Designing a minibinder for an oomycete dynein light chain roadblock protein

This site poses a mixed chemical problem. An exposed strand edge offers backbone hydrogen bonds, the helix beside it presents a largely greasy surface, and polar or charged loops border both. A binder has to pair with the strand and cover the hydrophobic side chains without burying polar groups that have no partner.

Target, the dynein light chain roadblock from Peronosporaceae: MTRHDAEETIKRIRSHKGVQAVFIMNEEGVPIYSSTSDAAFATDHASLISQLAARAKATIHSLDSTNDMTFLRLRSKKHEILIAPDKEYALIVIQTVNLGAAELDTHDGSHAS

Starting binder, 74 residues: SNILTMTIDTKKGSYYLEADLDSQTAFFYDPNGKILESQYFELEDPDEDKWLEYPLEIFGPLLEPVKKKAEKAQ

Here is the predicted structure of the unmutated complex.
């Protein structure tokens, strides 16, 4: 994914109603992009999400070594967190529950319909 | 209801974790709905504003038994 493609994808995601934050994190859980200027918020979320995603991924491999996690979704009373791993990075979207018809797991390059 | 869910999508189907924060019970399901693990849990400081810490605290132990079992098989 080029920088231009990533910027276009992030811009489209941020335009959806209810999206509160978008991050990209590396394999160490360090945010390399954040849509928010609140550094503590970004760091805290990325750290917690990275730990949980790593455990989930390891568990899937332990249950079936030929399987792979492709997407992780957390949902609580008020919030939803979407985690899309892509090679050595992960895209994270934090949004309010009951967003409209936004399909945050679809990207300009993955689905044409 | 006060439910926390986690869905793990994989190449071979989706796994589900579900926690009821009121009853303090949590379940880990395979793609066919079979319970893989279940636990009671206690939150250290139950607060809606700490909702980001709950997934790791609640679901982590459900995931650890699978890892622990694999290690003991050695």

All structures and binding outcomes here are computational predictions, and none has been measured. In the starting model, the binder's first strand pairs with target T70 to R75, while its helix lies along the target's helix. Each trial is compared with the reference, the best design so far. Substitutions are always in the binder, and target residues are labelled as such.

Trial 1. D9S+L36I. D9 makes backbone hydrogen bonds with target T70 and F71 and rests against the latter, while L36 grazes target L63. Predicted affinity is essentially unchanged. S9 and I36 keep the same contacts, probably because strand pairing here needs the main chain rather than the carboxylate.

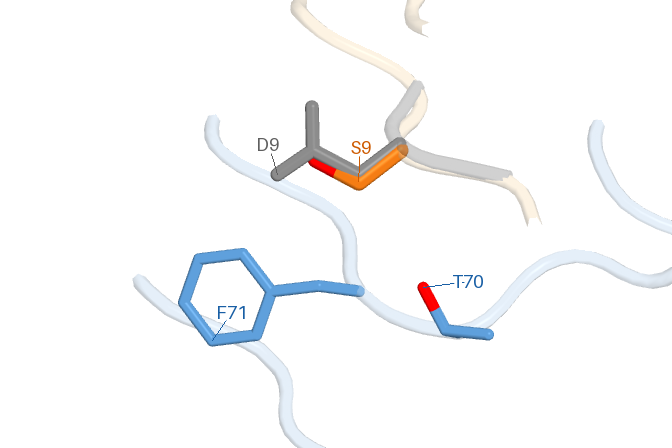
D9S beside target T70 and F71, with the old side chain gray, the new one orange and target residues blue. The close-ups each come from a single predicted structure, whose polar contacts are dashed; the description keeps to bonds found in a majority of the models.

Trial 2. T5S+E48D. T5 pairs through its backbone with target R75, and E48 forms a salt bridge with target K78. The modelled interface holds level. S5 preserves the pairing, but the shorter D48 loses lasting contact with the target, suggesting that the salt bridge is worth little in this design.

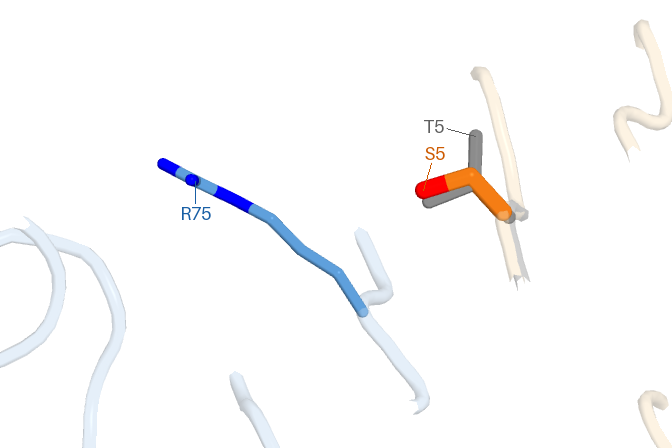
T5S near target R75.

Trial 3. E64S+V66K. In the binder's helix, E64 forms a salt bridge with target R55 and V66 leans on target T59. The prediction is a tie. Both contacts fade, while F59 reaches target L74 and the G60 backbone bonds to target R55. These gains may offset the losses.

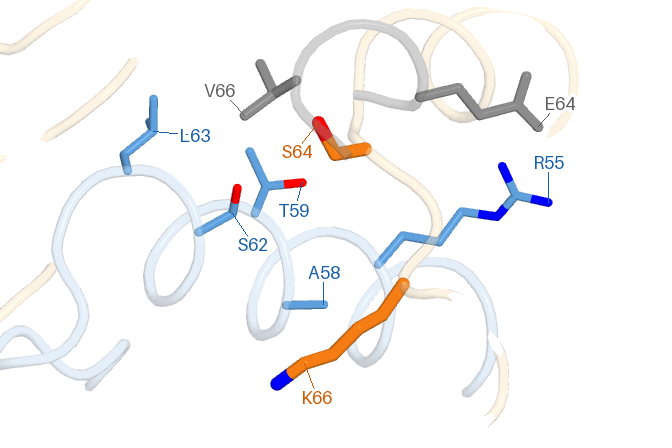
E64S+V66K with target R55, A58, T59, S62 and L63.

Trial 4. W51Y+F59E. W51 lies against target H79 and I81, hydrogen bonding to the histidine, and F59 brushes target L52. Expected affinity stays about the same. Y51 keeps both neighbours, adds target S76 and bonds to target H45 instead, so another aromatic ring seems adequate. E59 sits clear of the target, and the E64 salt bridge disappears.

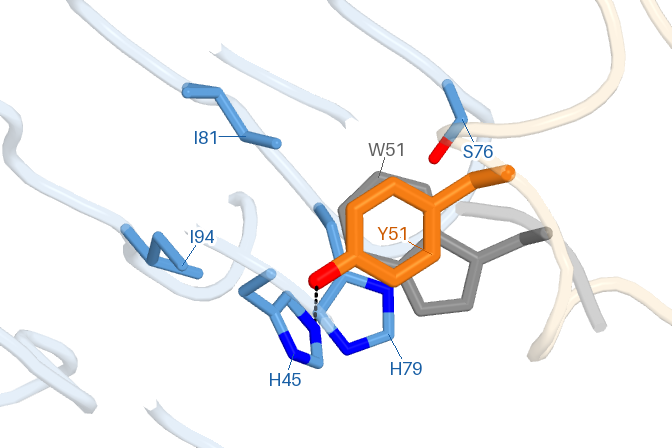
W51Y among target H45, S76, H79 and I81.

Trial 5. M6F+E53L. M6 points from the first strand into target L52, L72 and L74, while E53 skims target L48. The variant finishes even in the prediction. F6 adds target A56 to the same leucines, and L53 settles against target L48. There is evidently room for more hydrophobic bulk, but no clear reward.

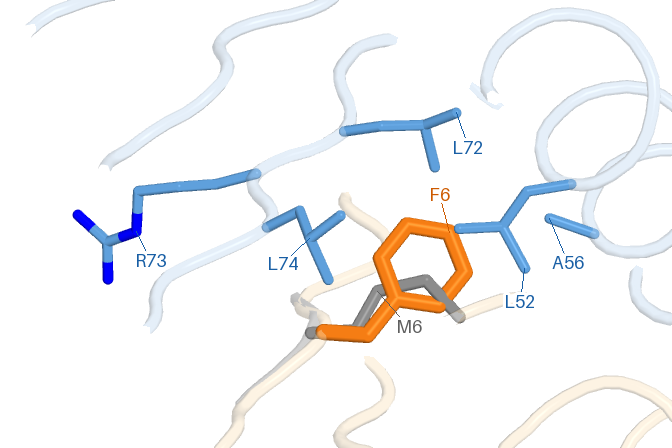
M6F with target L52, A56, L72 and L74.

Trial 6. L36H+E53Q. The old side chains only graze target L63 and L48, respectively. Modelled binding hardly moves. Their replacements are just as peripheral. E64 again lets go of target R55, which gains bonds to the binder's backbone, so that salt bridge looks replaceable.

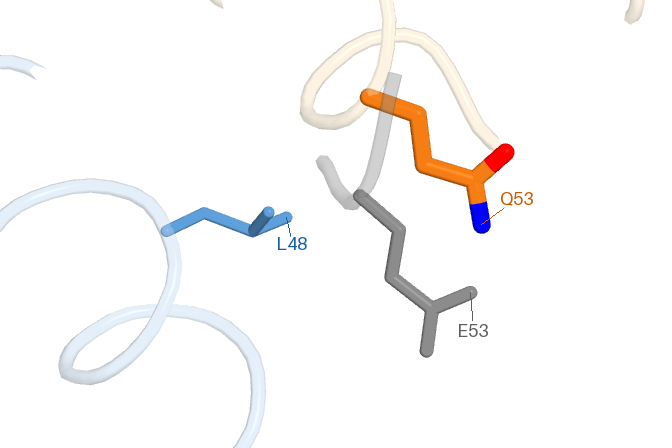
E53Q near target L48.

Trial 7. K11N+W51F. K11, in the loop after the first strand, makes backbone bonds to target N67 and D68 and a salt bridge with the latter. W51 hydrogen bonds to target H79. The prediction shows no real change. N11 retains the backbone bonds, and F51 still covers target H79 and I81, so both polar side-chain interactions appear dispensable.

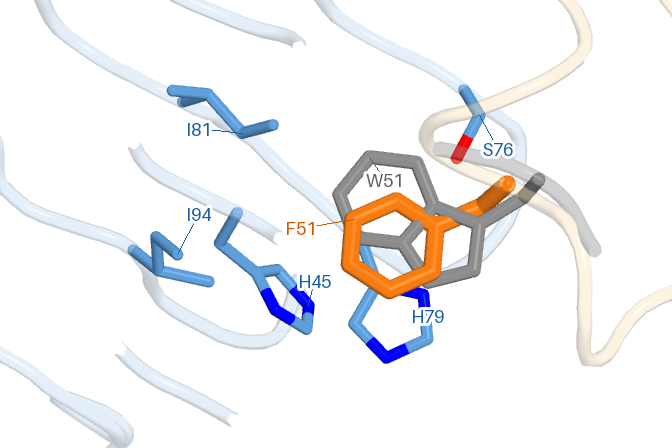
W51F with target H45, S76, H79 and I81.

Trial 8. M6S+L52M. M6 sits among target L52, L72 and L74, and binder L52 contacts target H45, L48 and I81. The modelled interface is about as good as before. S6 keeps only target L74 of those leucines but bonds to the backbone of target R73. Flexible M52 trades target L48 for target I49 and I94, possibly compensating for the lost packing.

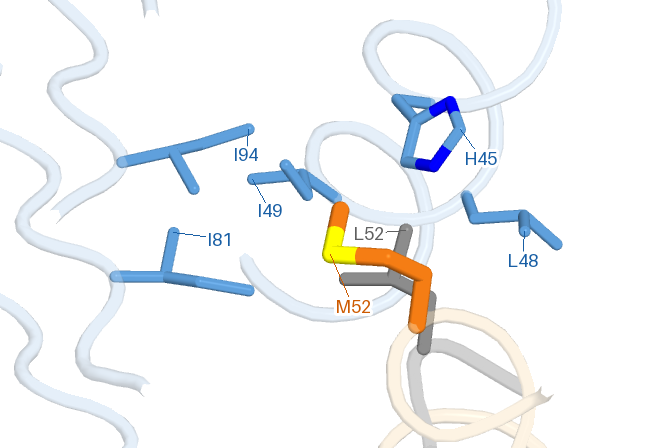
L52M among target H45, L48, I49, I81 and I94.

Trial 9. L17A+Q39R. These positions are on the binder's second and fourth strands, and neither has a persistent contact with the target. The pair is expected to enhance affinity and becomes the reference. A17 and R39 also stay off the target, yet contacts shift elsewhere: L56 meets target R55, F59 target L74 and K67 target A58, while F28 and binder L63 leave target T59. Removing leucine bulk might reseat the binder's helix, but the contacts do not explain the gain, and neither substitution is tested alone.

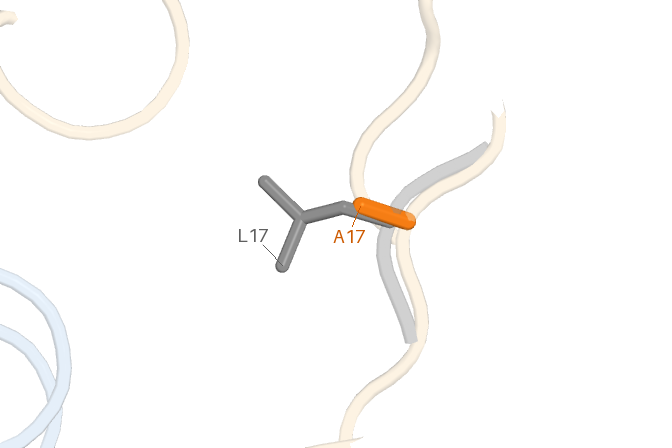
L17A, with no target residue close enough to be drawn.

Trial 10. K11P+P55A. K11 holds target N67 and D68, and P55, within the binder's helix, touches target L74. This design comes out ahead in the prediction, and both substitutions are carried forward. P11 gives up the lysine's bonds and rests on target T70, while A55 only brushes target L52. E48 gains hydrogen bonds to target S76 and the backbone of target K78. Proline may stiffen the loop, and alanine may relax the helix by restoring a backbone NH, though their contributions cannot be separated.

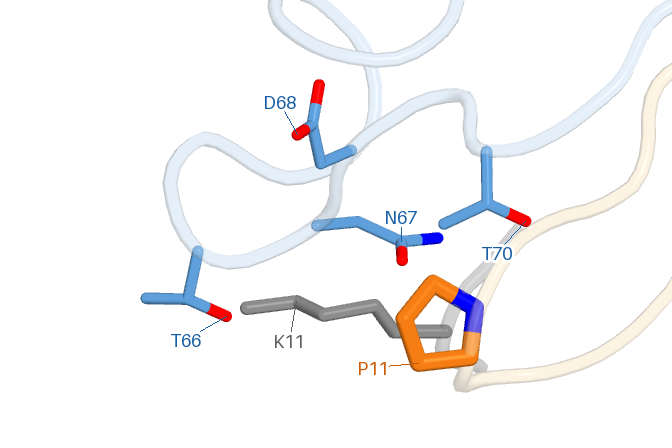
K11P beside target T66, N67, D68 and T70.

Trial 11. I3L+L52F. I3 lies loosely by target R75 to K77, and binder L52 now nestles among target H45, L48, I49 and I81. The modelled interface deteriorates. L3 stays marginal, but F52 loses both isoleucines, and E48 loses its hydrogen bonds to target S76, K78 and H79. A rigid ring probably cannot enter as deeply as leucine, displacing the nearby binder loop.

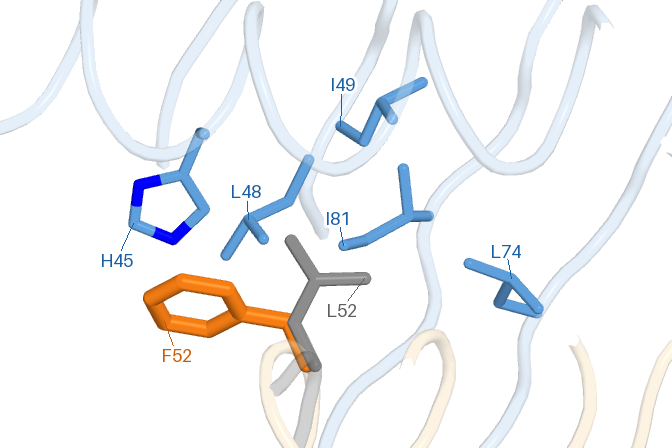
L52F with target H45, L48, I49, L74 and I81.

Trial 12. T5Y+P11Y. T5 pairs with target R75, and P11 touches target T70. Predicted affinity matches the reference. Y5 adds side-chain contact with target R75, and Y11 recovers the backbone bonds to target N67 and D68. Proline is therefore not essential, and these extra contacts bring no evident benefit.

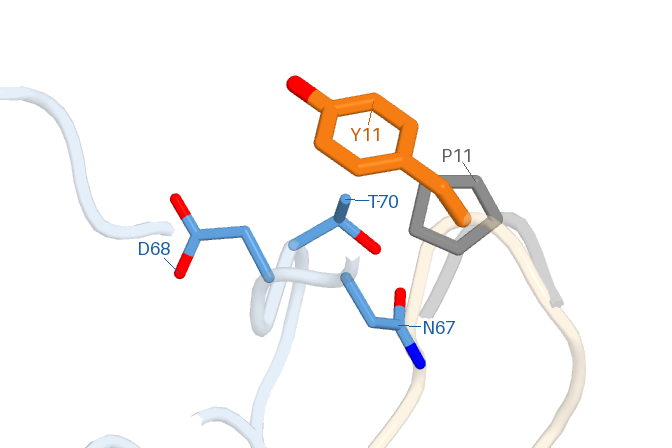
P11Y near target N67, D68 and T70.

Trial 13. K67M+E71D. Late in the binder's helix, K67 lies across target A58 and T59, and E71 just reaches target S62. The computed result is a draw. M67 makes the same contacts, suggesting that lysine serves here through its hydrocarbon stem. D71 gains a hydrogen bond to target S62, which may be too exposed to count for much.

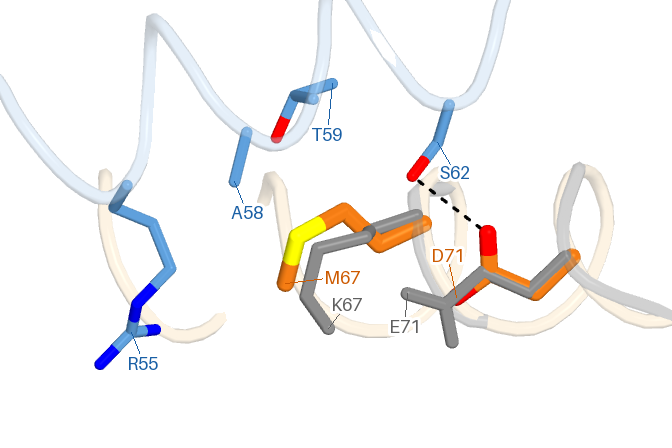
K67M+E71D along target R55, A58, T59 and S62.

Trial 14. Y15F+L52Y. Y15 covers target I60 and L63, and binder L52 reaches target H45, L48, I49 and I81. The combination is expected to reduce affinity. F15 keeps its partners, whereas Y52 loses both isoleucines and the E48 hydrogen bonds vanish. The resemblance to trial 11 points to the ring at position 52.

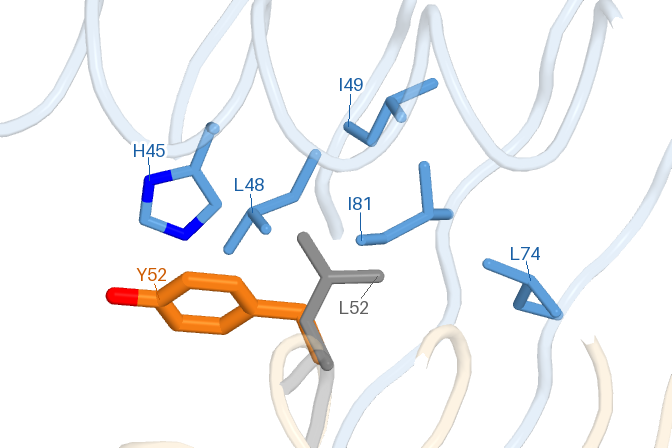
L52Y with target H45, L48, I49, L74 and I81.

Trial 15. E42S+E57Q. Neither glutamate, one in a loop and one in the helix, engages the target. The modelled interface is unaffected. The neutral replacements make no contacts either, so these charges probably matter little for recognition.

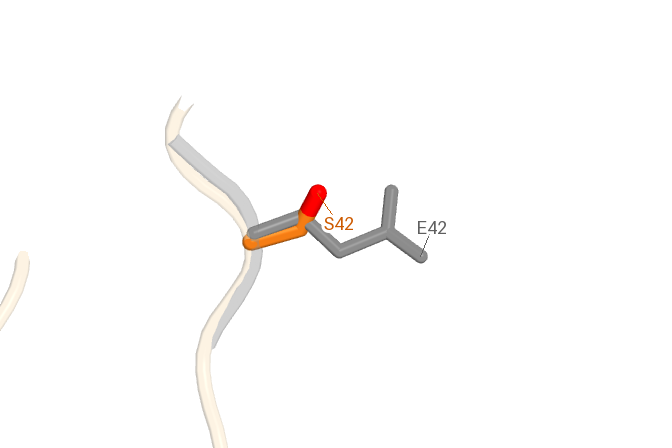
E42S, with no target residue near enough to be drawn.

Trial 16. L36K+A55R. L36 is at the fringe of target L63, and A55 lightly touches target L52. The variant comes out far behind in the prediction. K36 remains peripheral, while the new arginine contacts target L74 and bonds to target S76, and E48 loses its hydrogen bonds. Since position 36 has tolerated other changes, the likelier cause is a long, charged side chain crowding a hydrophobic spot and displacing E48.

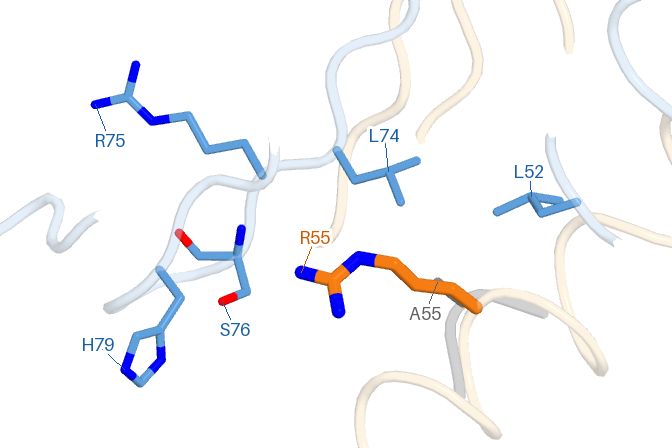
A55R among target L52, L74, R75, S76 and H79.

Trial 17. T10N+L52F. T10 touches target I60, N67 and D68, with a hydrogen bond to the asparagine, and binder L52 sits against target H45, L48, I49 and I81. The modelled interface deteriorates sharply. F52 again loses the isoleucines, and the E48 bonds go too. N10 drops its hydrogen bond and its contact with target D68, which may explain why the setback exceeds that of trial 11.

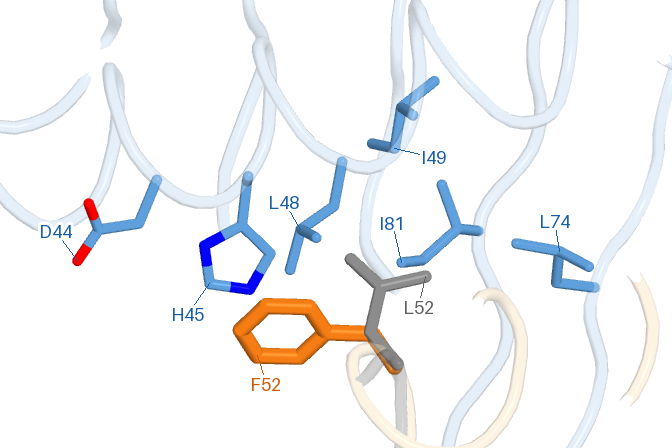
L52F near target D44, H45, L48, I49, L74 and I81.

Trial 18. I3L+L4Y. At the start of the first strand, I3 skims target R75 to K77 and L4 touches target S76. Expected affinity is little changed. Both replacements keep those contacts, so this end seems permissive. The tolerance of I3L further implicates L52F in trial 11.

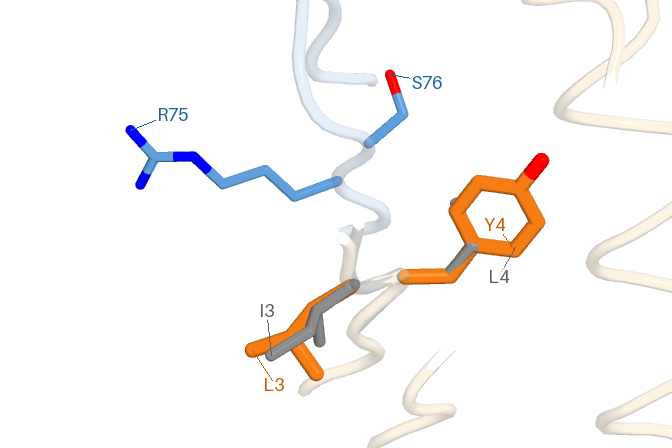
I3L+L4Y beside target R75 and S76.

Trial 19. L4W+T7S. L4 rests by target S76, and T7 pairs through its backbone with target R73. The design falls behind in the prediction. W4 and S7 preserve those interactions, but I8 loses target L72, W51 loses target R75 and F59 loses target L52. Tryptophan's bulk or serine's weaker strand preference could loosen the fit, and this trial cannot distinguish them.

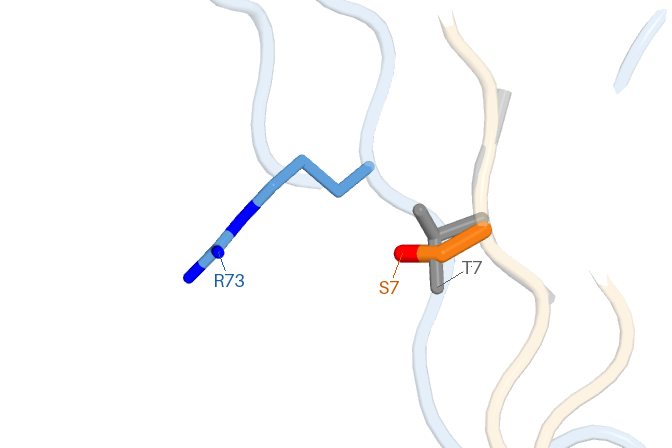
T7S opposite target R73.

The best design is the one from trial 10, carrying K11P+L17A+Q39R+P55A. It comes out far ahead of the start in the prediction, with a confidently modelled interface.

Final binder: SNILTMTIDTPKGSYYAEADLDSQTAFFYDPNGKILESRYFELEDPDEDKWLEYALEIFGPLLEPVKKKAEKAQ

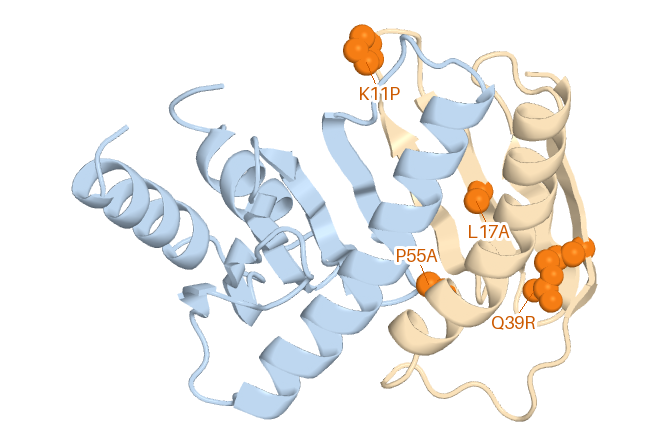
The final complex, with the target pale blue, the binder pale orange and side chains that differ from the start as orange spheres.

The predictions favor a binder that pairs with the target's strand through the backbone of positions 5, 7 and 9, with some freedom of side chain at 5 and 9. Beside that strand, M6, I8 and Y15 cover the target's hydrophobic surface, although position 6 accepts varied residues. T10 and K12 engage the target's D64 to D68 loop, and threonine is the safer choice at 10.

In the binder's helix, the predictions favor an aromatic at 51 against target H79 and I81, and leucine or methionine at 52 reaching target I49 and I81. The best design combines these with alanine at 55, a glutamate at 48 that hydrogen bonds to target S76, K78 and H79, and the noncontacting pair A17 and R39. Avoid aromatic rings at 52, arginine at 55 and the L4W+T7S combination. Extra contacts at the rim bring little predicted benefit, so preserving the fit around binder positions 48 to 55 takes priority.